# Designing a minibinder against a Flavobacteriales cyclase

The binder covers a largely hydrophobic surface on a cyclase from Flavobacteriales. Helices rich in leucine and isoleucine form much of this patch, with proline-containing loops beside them and a row of lysines along one edge. All structures and binding outcomes described here are computational estimates, and none has been measured.

Target sequence: MSYKISREILLKAPREKVWKTYRDYLPELAKTMKTVDKIEVVKREKVENGFRIKNKWKISGGLPNSIQKIAPARLLSYYDNAFWDESRWVCDFVEKPIDDNGVYKCVGQNIFEEIDNNTRLIISFELIIYPEKIPAVPGFLKRALVSKIEKIISKEVVKNLASTAKHVEEFIHTKE

Starting binder sequence: NIYLDMIKIVPIQAGEVLAASAENEARGISDDDPSNKALDKRLLELVVLNFTLWDMYEEQKARQ

This is the structural model for those sequences.
């Protein structure tokens, strides 16, 4: 089972600048983002039509502070494997837990469209939580729980992605 | 085993939260309403607690 969500954001900055800032400055942007503890570049590879970048994210947003303190790392950190395709202005991404348990997978794309001198960012993704990876929950409850949690988390994730995009916009404006 | 005892309670509370969320939905209450935000927060807390308790149980069992 899974949950799909999409959101559109207008950013008041040229597309190429938004693209390069979002692609290359995530670790610095994380320092100013309330919902993110840090972003580390694990691997960066130049390829024919752009870049393949693996980032490690540690999040702090969307969860109460007390939960964040006790939560296993596999719930608060993830790898983001991204292909930044300059031939299409699309970033295709796959996000997975940092451990091998495979509790969830997120597959999506960010589409960067130029509108006059501005950028329309279209965020879309599908979150998949595997019910069999949730311990100690009766089968009759498991599907309803997973469905609701997929929706709750997806709404928080899309909010955080939109916030990231706004921080990119702000970063650009402060550097001008 | 104290962790197993606590683990049995979490699904019961999660079921109660899910039922309350379903009732709000049936009444047409917005997802953004404070009551739904509180229910969503509580459900997330219970899920995280479930993972944490299970990890502690497995760690304790491995030491035996």
């Amino acid at each position: 089972m899974s949950y799909k969500i999409s959101r559109e954001i207008l950013l008041k900055a040229p597309r190429e600048k938004v693209w390069k800032t979002y692609r290359d400055y995530l670790p610095e942007l994380a320092k100013t983002m309330k919902t993110v503890d840090k972003i580390e570049v694990v691997k960066r590879e130049k390829v024919e039509n752009g870049f393949r970048i693996k980032n490690k994210w540690k999040i702090s947003g969307g969860l109460p502070n007390s939960i964040q303190k006790i939560a296993p790392a596999r719930l608060l950190s993830y790898y983001d494997n991204a292909f930044w395709d300059e031939s299409r202005w699309v970033c295709d991404f796959v996000e997975k837990p940092i451990d091998d348990n495979g509790v969830y997978k997120c597959v999506g794309q960010n589409i960067f469209e130029e509108i006059d001198n501005n950028t329309r960012l279209i965020i879309s993704f599908e979150l998949i939580i595997y019910p069999e990876k949730i311990p100690a929950v009766p089968g009759f409850l498991k599907r309803a729980l997973v469905s609701k949690i997929e929706k709750i988390i997806s709404k928080e994730v899309v909010k955080n992605l939109a916030s990231t995009a706004k921080h990119v916009e702000e970063f650009i404006h402060t550097k001008e | 085993n104290i962790y197993l005892d606590m683990i049995k309670i979490v699904p019961i509370q999660a079921g109660e939260v899910l039922a309350a969320s379903a009732e709000n939905e049936a009444r047409g209450i917005s997802d953004d309403d404070p009551s739904n935000k509180a229910l969503d927060k509580r459900l997330l807390e219970l899920v995280v607690l479930n993972f944490t308790l299970w990890d502690m149980y497995e760690e304790q069992k491995a030491r035996q």

The 64-residue binder makes most of its contacts through its second helix, where L43, L44, V47, V48, F51 and W54 meet the nonpolar patch. Its first helix contributes P11 and L18, while its aspartates D31, D40 and D55 form salt bridges with the target. Each candidate is made from the running best, initially this starting design, and compared with it. Mutations always refer to the binder.

Candidate 1. N50H increases predicted affinity. The asparagine, on the second helix, hydrogen-bonds to the backbone of target P135. Histidine keeps that bond and also lays its ring against target A136 and V137. The likely advantage is that one side chain now supplies both a polar bond and a flat packing surface, although neighbouring contacts shift too. N50H is carried forward.

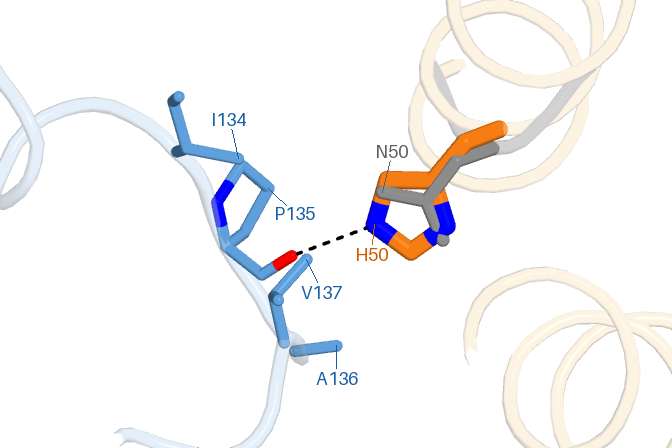
N50H beside target I134, P135, A136 and V137, with the old side chain in gray, the new one in orange and target residues in blue. Throughout, dashed lines are the polar contacts of just the one model drawn; a bond that most other predictions lack is treated as absent in the text.

Candidate 2. P11N scores above the running best. Proline at this first-helix position rests on target P138. Asparagine retains that contact, reaches target L141 and hydrogen-bonds to the backbone of target A136. Loops often leave backbone groups free to pair with an amide, which may explain the gain; replacing proline may also ease strain in the helix. The running best now carries N50H+P11N.

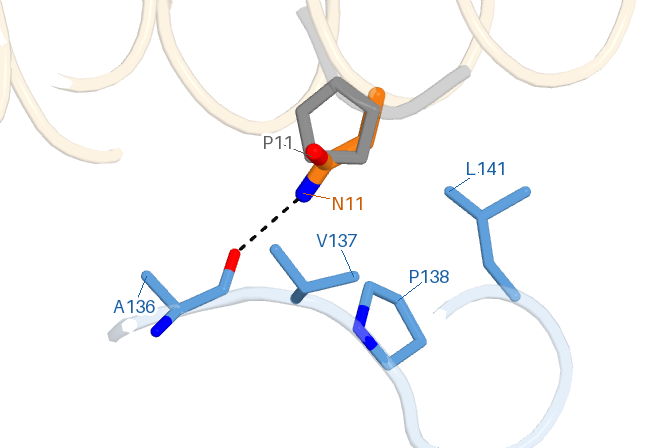
P11N with target A136, V137, P138 and L141.

Candidate 3. With L43F, predicted affinity is lower. Leucine on the second helix fits against target L145, K148 and I149. Phenylalanine touches all of these and target I152 as well, but binder F51 loses contact with target V103. The larger, more rigid ring may disturb how the helix sits, so an added contact need not mean a better fit. L43 stays.

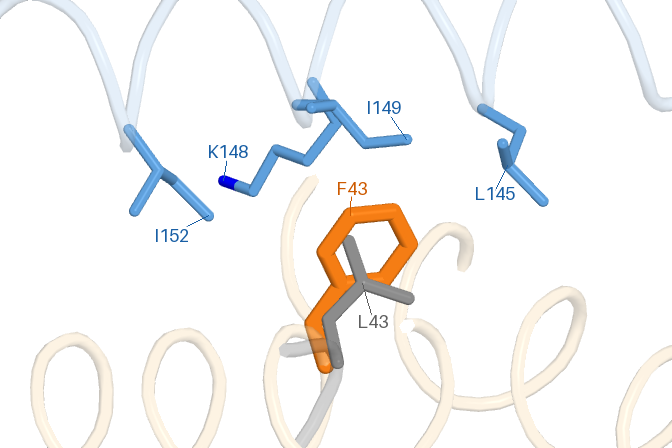
L43F among target L145, K148, I149 and I152.

Candidate 4. W54Y leaves predicted affinity about the same. Near the end of the second helix, tryptophan lies against target P135 and A136, and tyrosine covers the same residues. Aromatic faces generally pair well with proline, and the smaller ring system appears sufficient here. The running best keeps W54.

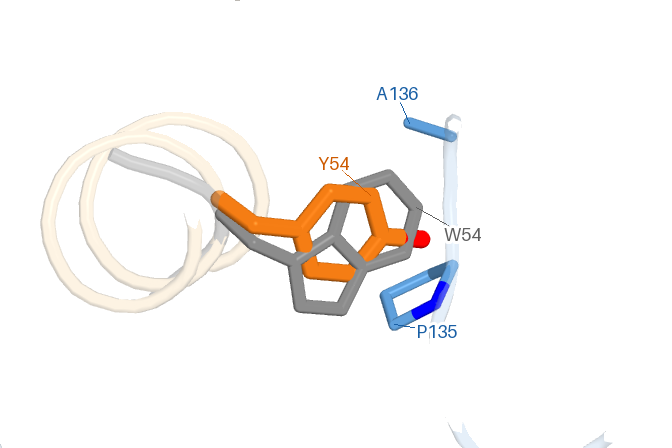
W54Y next to target P135 and A136.

Candidate 5. E45L scores level with the running best. The glutamate, on the second helix, touches target P64, whereas leucine leans toward target I67. Glutamate has no salt bridge to lose here, so the mutation seems to exchange one modest packing contact for another. It is not adopted.

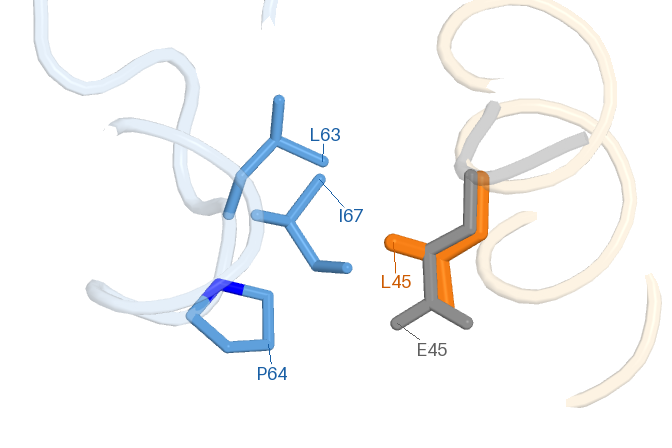
E45L with target L63, P64 and I67.

Candidate 6. After I7L, predicted affinity is essentially unchanged. Isoleucine on the first helix only grazes target A136, and leucine does likewise. Binder H50 picks up a contact with target V137, without evident benefit. Swapping similar side chains at the fringe of an interface plausibly matters little, and I7 remains.

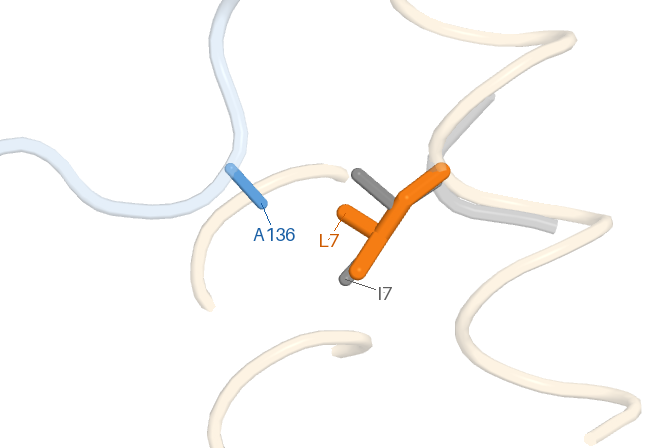
I7L near target A136.

Candidate 7. F51I makes no appreciable difference to predicted affinity. Phenylalanine extends from the second helix to target L75, V103 and I134, of which the shorter isoleucine reaches only L75. Binder H50 also loses its hydrogen bond. Meanwhile binder E45 gains a hydrogen bond to target S66 and contact with target I67, and binder V48 meets target I70 as binder T52 stops packing there. These gains may offset the losses. F51 is retained.

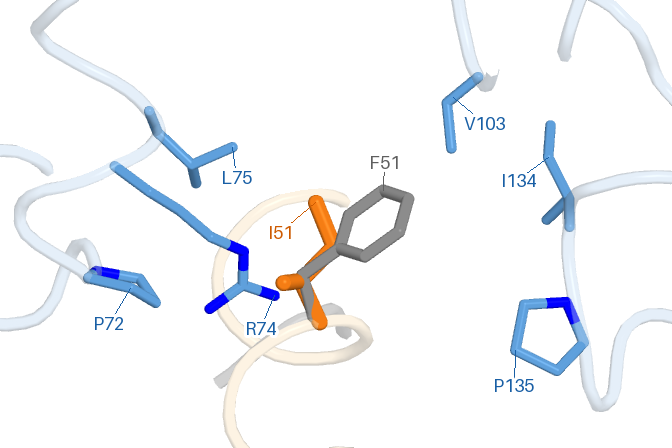
F51I with target P72, R74, L75, V103, I134 and P135.

Candidate 8. T52A scores about the same as the running best. Threonine on the second helix sits against target I70 and hydrogen-bonds to its backbone. Alanine preserves the packing but has no hydroxyl for the bond. That bond apparently contributes little overall, as can happen when water is an equally good partner. The running best keeps T52.

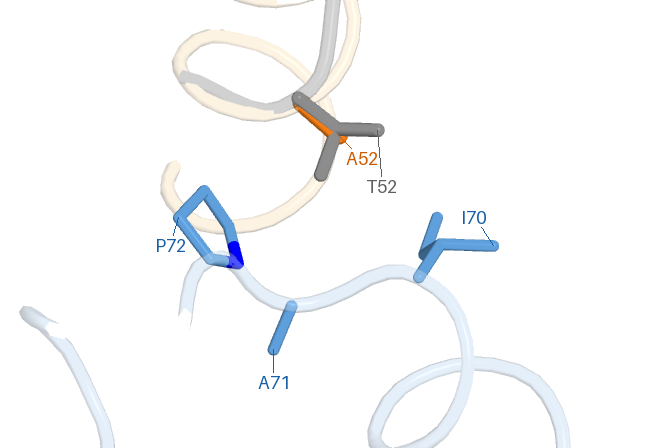
T52A beside target I70, A71 and P72.

Candidate 9. L43R decreases predicted affinity sharply. Leucine nestles among target L145, K148 and I149, but the arginine variant cannot be placed reliably on the target, so its contacts are unknown. A reasonable inference is that a long, positively charged side chain is poorly suited to a snug nonpolar site bordered by lysine. The mutation is discarded.

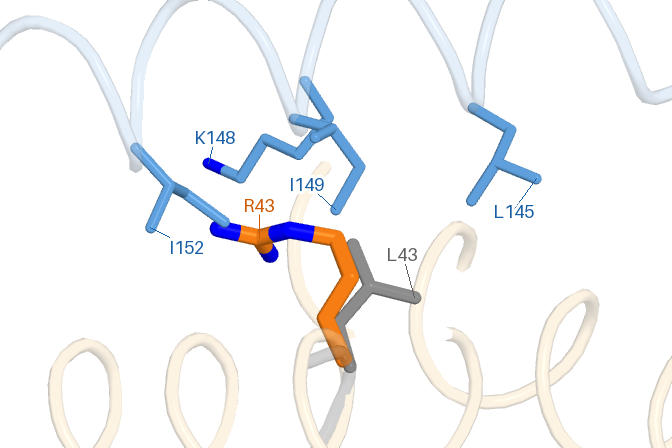
L43R laid onto the earlier design's pose, with target L145, K148, I149 and I152.

Candidate 10. With T52G, predicted affinity holds steady. Glycine gives up threonine's hydrogen bond and packing at target I70, and only brushes that residue and target P72. Elsewhere, binder E45, V48 and L49 gain contacts with target I67, L63 and I70, respectively, which may compensate. Together with the alanine result, this suggests that the threonine side chain is dispensable, though T52 stays.

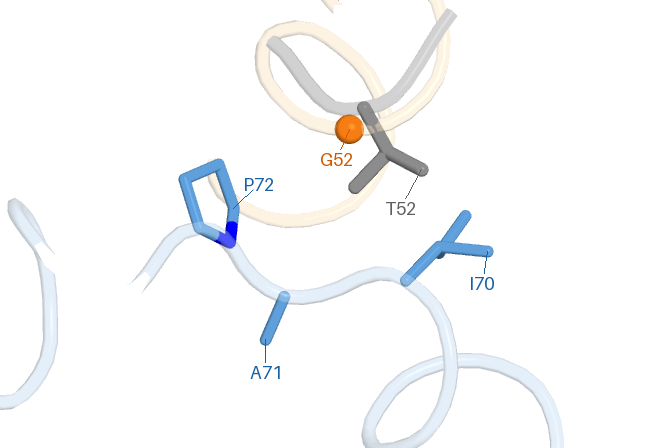
T52G beside target I70, A71 and P72.

Candidate 11. D31E scores on a par with the running best. From the loop between the binder's helices, aspartate forms salt bridges with target K151 and K155, and the longer glutamate forms the same ones. Flexible lysines can probably accommodate either reach. Both residues are acidic, so the comparison does not test how much the charge matters. D31 is kept.

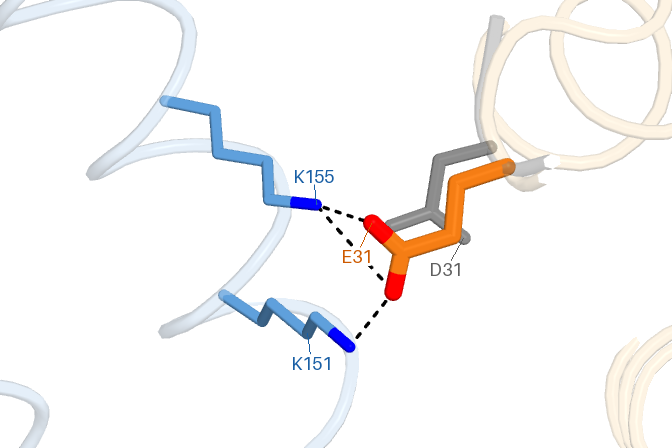
D31E with target K151 and K155.

Candidate 12. For L18W, predicted affinity is much lower. Leucine on the first helix contacts target A144, L145 and K148, and tryptophan loses the K148 contact. Further away, binder N11, H50 and F51 lose their packing against target L141, A136 and V103, respectively. The bulky indole may wedge the surfaces apart and loosen the wider interface. L18 remains.

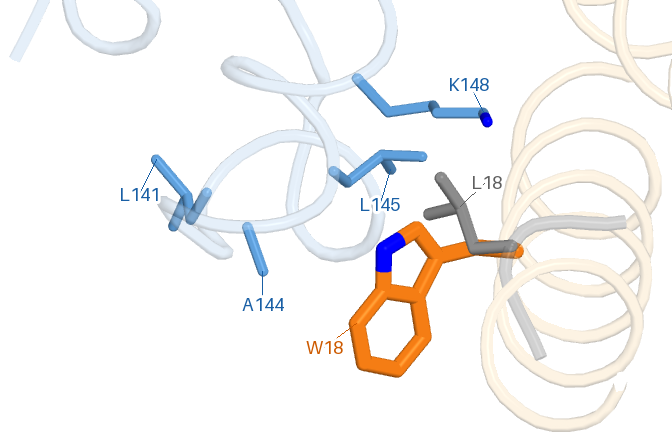
L18W against target L141, A144, L145 and K148.

Candidate 13. L18Y scores far below the running best. Tyrosine keeps leucine's contacts with target A144, L145 and K148, and binder S21 even gains a hydrogen bond to that lysine, so the local contacts do not explain the drop. As with tryptophan, however, binder N11 and H50 stop packing against target L141 and A136. This hints that a large ring here unsettles contacts around the target loop. Leucine again stays.

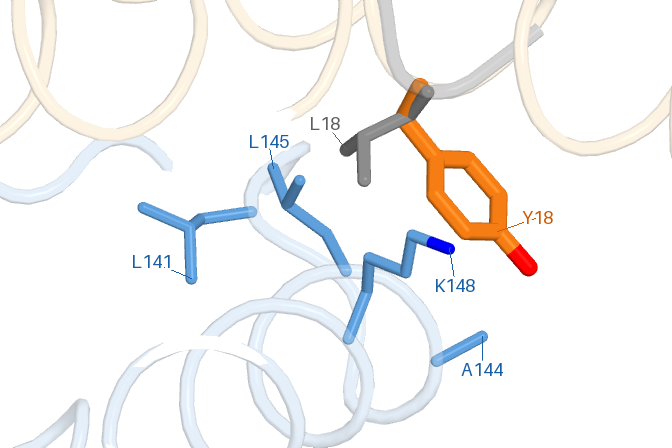
L18Y against target L141, A144, L145 and K148.

Candidate 14. E45M has little effect on predicted affinity. Methionine maintains glutamate's contact with target P64 and extends to target I67. As with leucine at this position, a more hydrophobic side chain brings no clear reward, perhaps because the site remains partly exposed to water. The running best keeps E45.

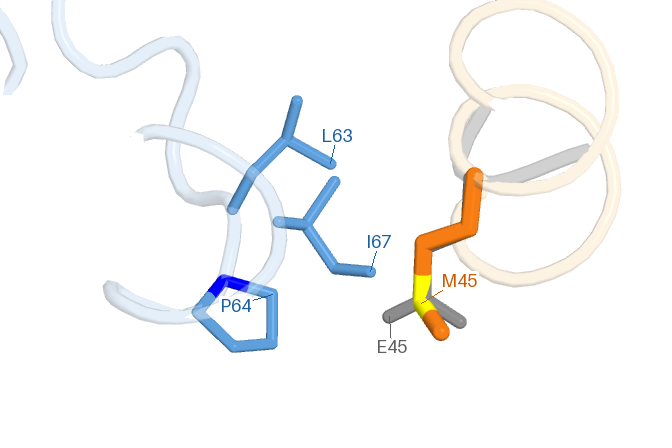
E45M with target L63, P64 and I67.

Candidate 15. A38K leaves predicted affinity roughly where it is. Neither alanine nor lysine at this second-helix position makes a consistent contact with the target. The added charge presumably stays in solvent, where it has little influence on the interface. The mutation is not carried forward.

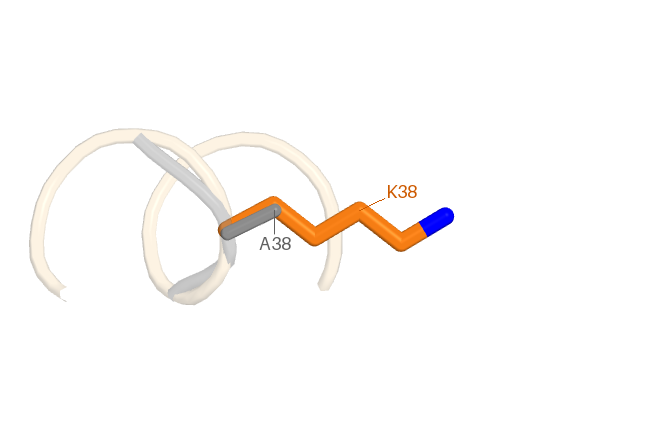
A38K, with no target residue close enough to be drawn.

Candidate 16. H50S decreases predicted affinity. Histidine hydrogen-bonds to the backbone of target P135 and rests against target A136, whereas serine makes no lasting contact. Serine can form hydrogen bonds, but it is probably too short to bond or pack across this gap. New contacts from binder I7, L18 and E45 do not make up the difference, and H50 is retained.

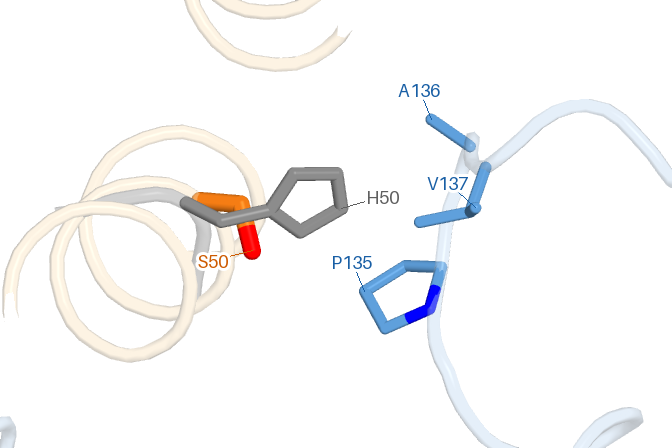
H50S beside target P135, A136 and V137.

Candidate 17. G15F scores about even with the running best. Glycine on the first helix scarcely reaches target L141, while phenylalanine packs against both F140 and L141 of the target. There is evidently room for a ring here, but the contacts do not explain why the extra packing brings no gain. G15 stays.

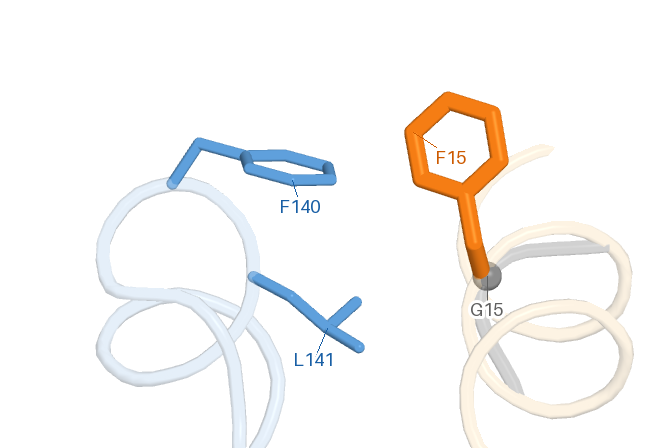
G15F with target F140 and L141.

The best design overall is candidate 2, which carries N50H+P11N. Its predicted affinity is much higher than that of the starting design, and its interface is modelled with confidence.

Final binder sequence: NIYLDMIKIVNIQAGEVLAASAENEARGISDDDPSNKALDKRLLELVVLHFTLWDMYEEQKARQ

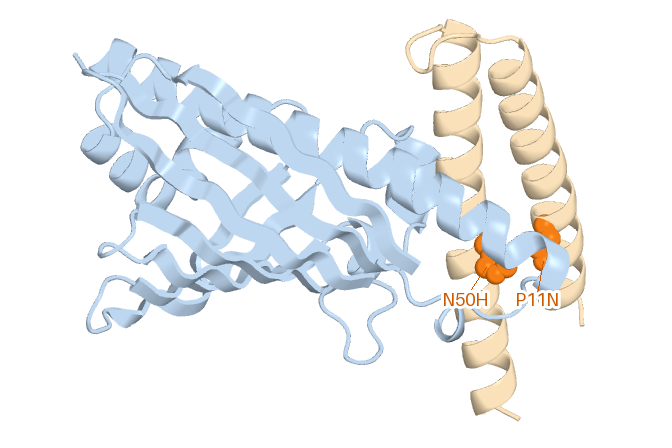
The whole final complex, with the target in pale blue, the binder in pale orange and the side chains changed by N50H+P11N as orange spheres.

Against this target, the predictions favor side chains that both hydrogen-bond to the backbone of the P135 to P138 loop and pack against it. Histidine at binder position 50 and asparagine at 11 each do this. They also favor leucine at binder positions 18 and 43, facing the target helix around L145 and K148. The rest of the modelled interface rests on nonpolar binder residues at 44, 47, 48 and 51, an aromatic ring at 54, and acidic residues at 31, 40 and 55 opposite the target's lysines and R74. Of these, 40, 44, 47, 48 and 55 are never varied, so their roles are inferred from contacts alone.

Binder positions 7, 15, 31, 38, 45, 51, 52 and 54 tolerate the mutations tried, with no predicted gain even where hydrophobic contact is added. The predictions argue against a side chain as short as serine at 50 or a phenylalanine at 43, and most strongly against arginine at 43 or a bulky aromatic ring at 18.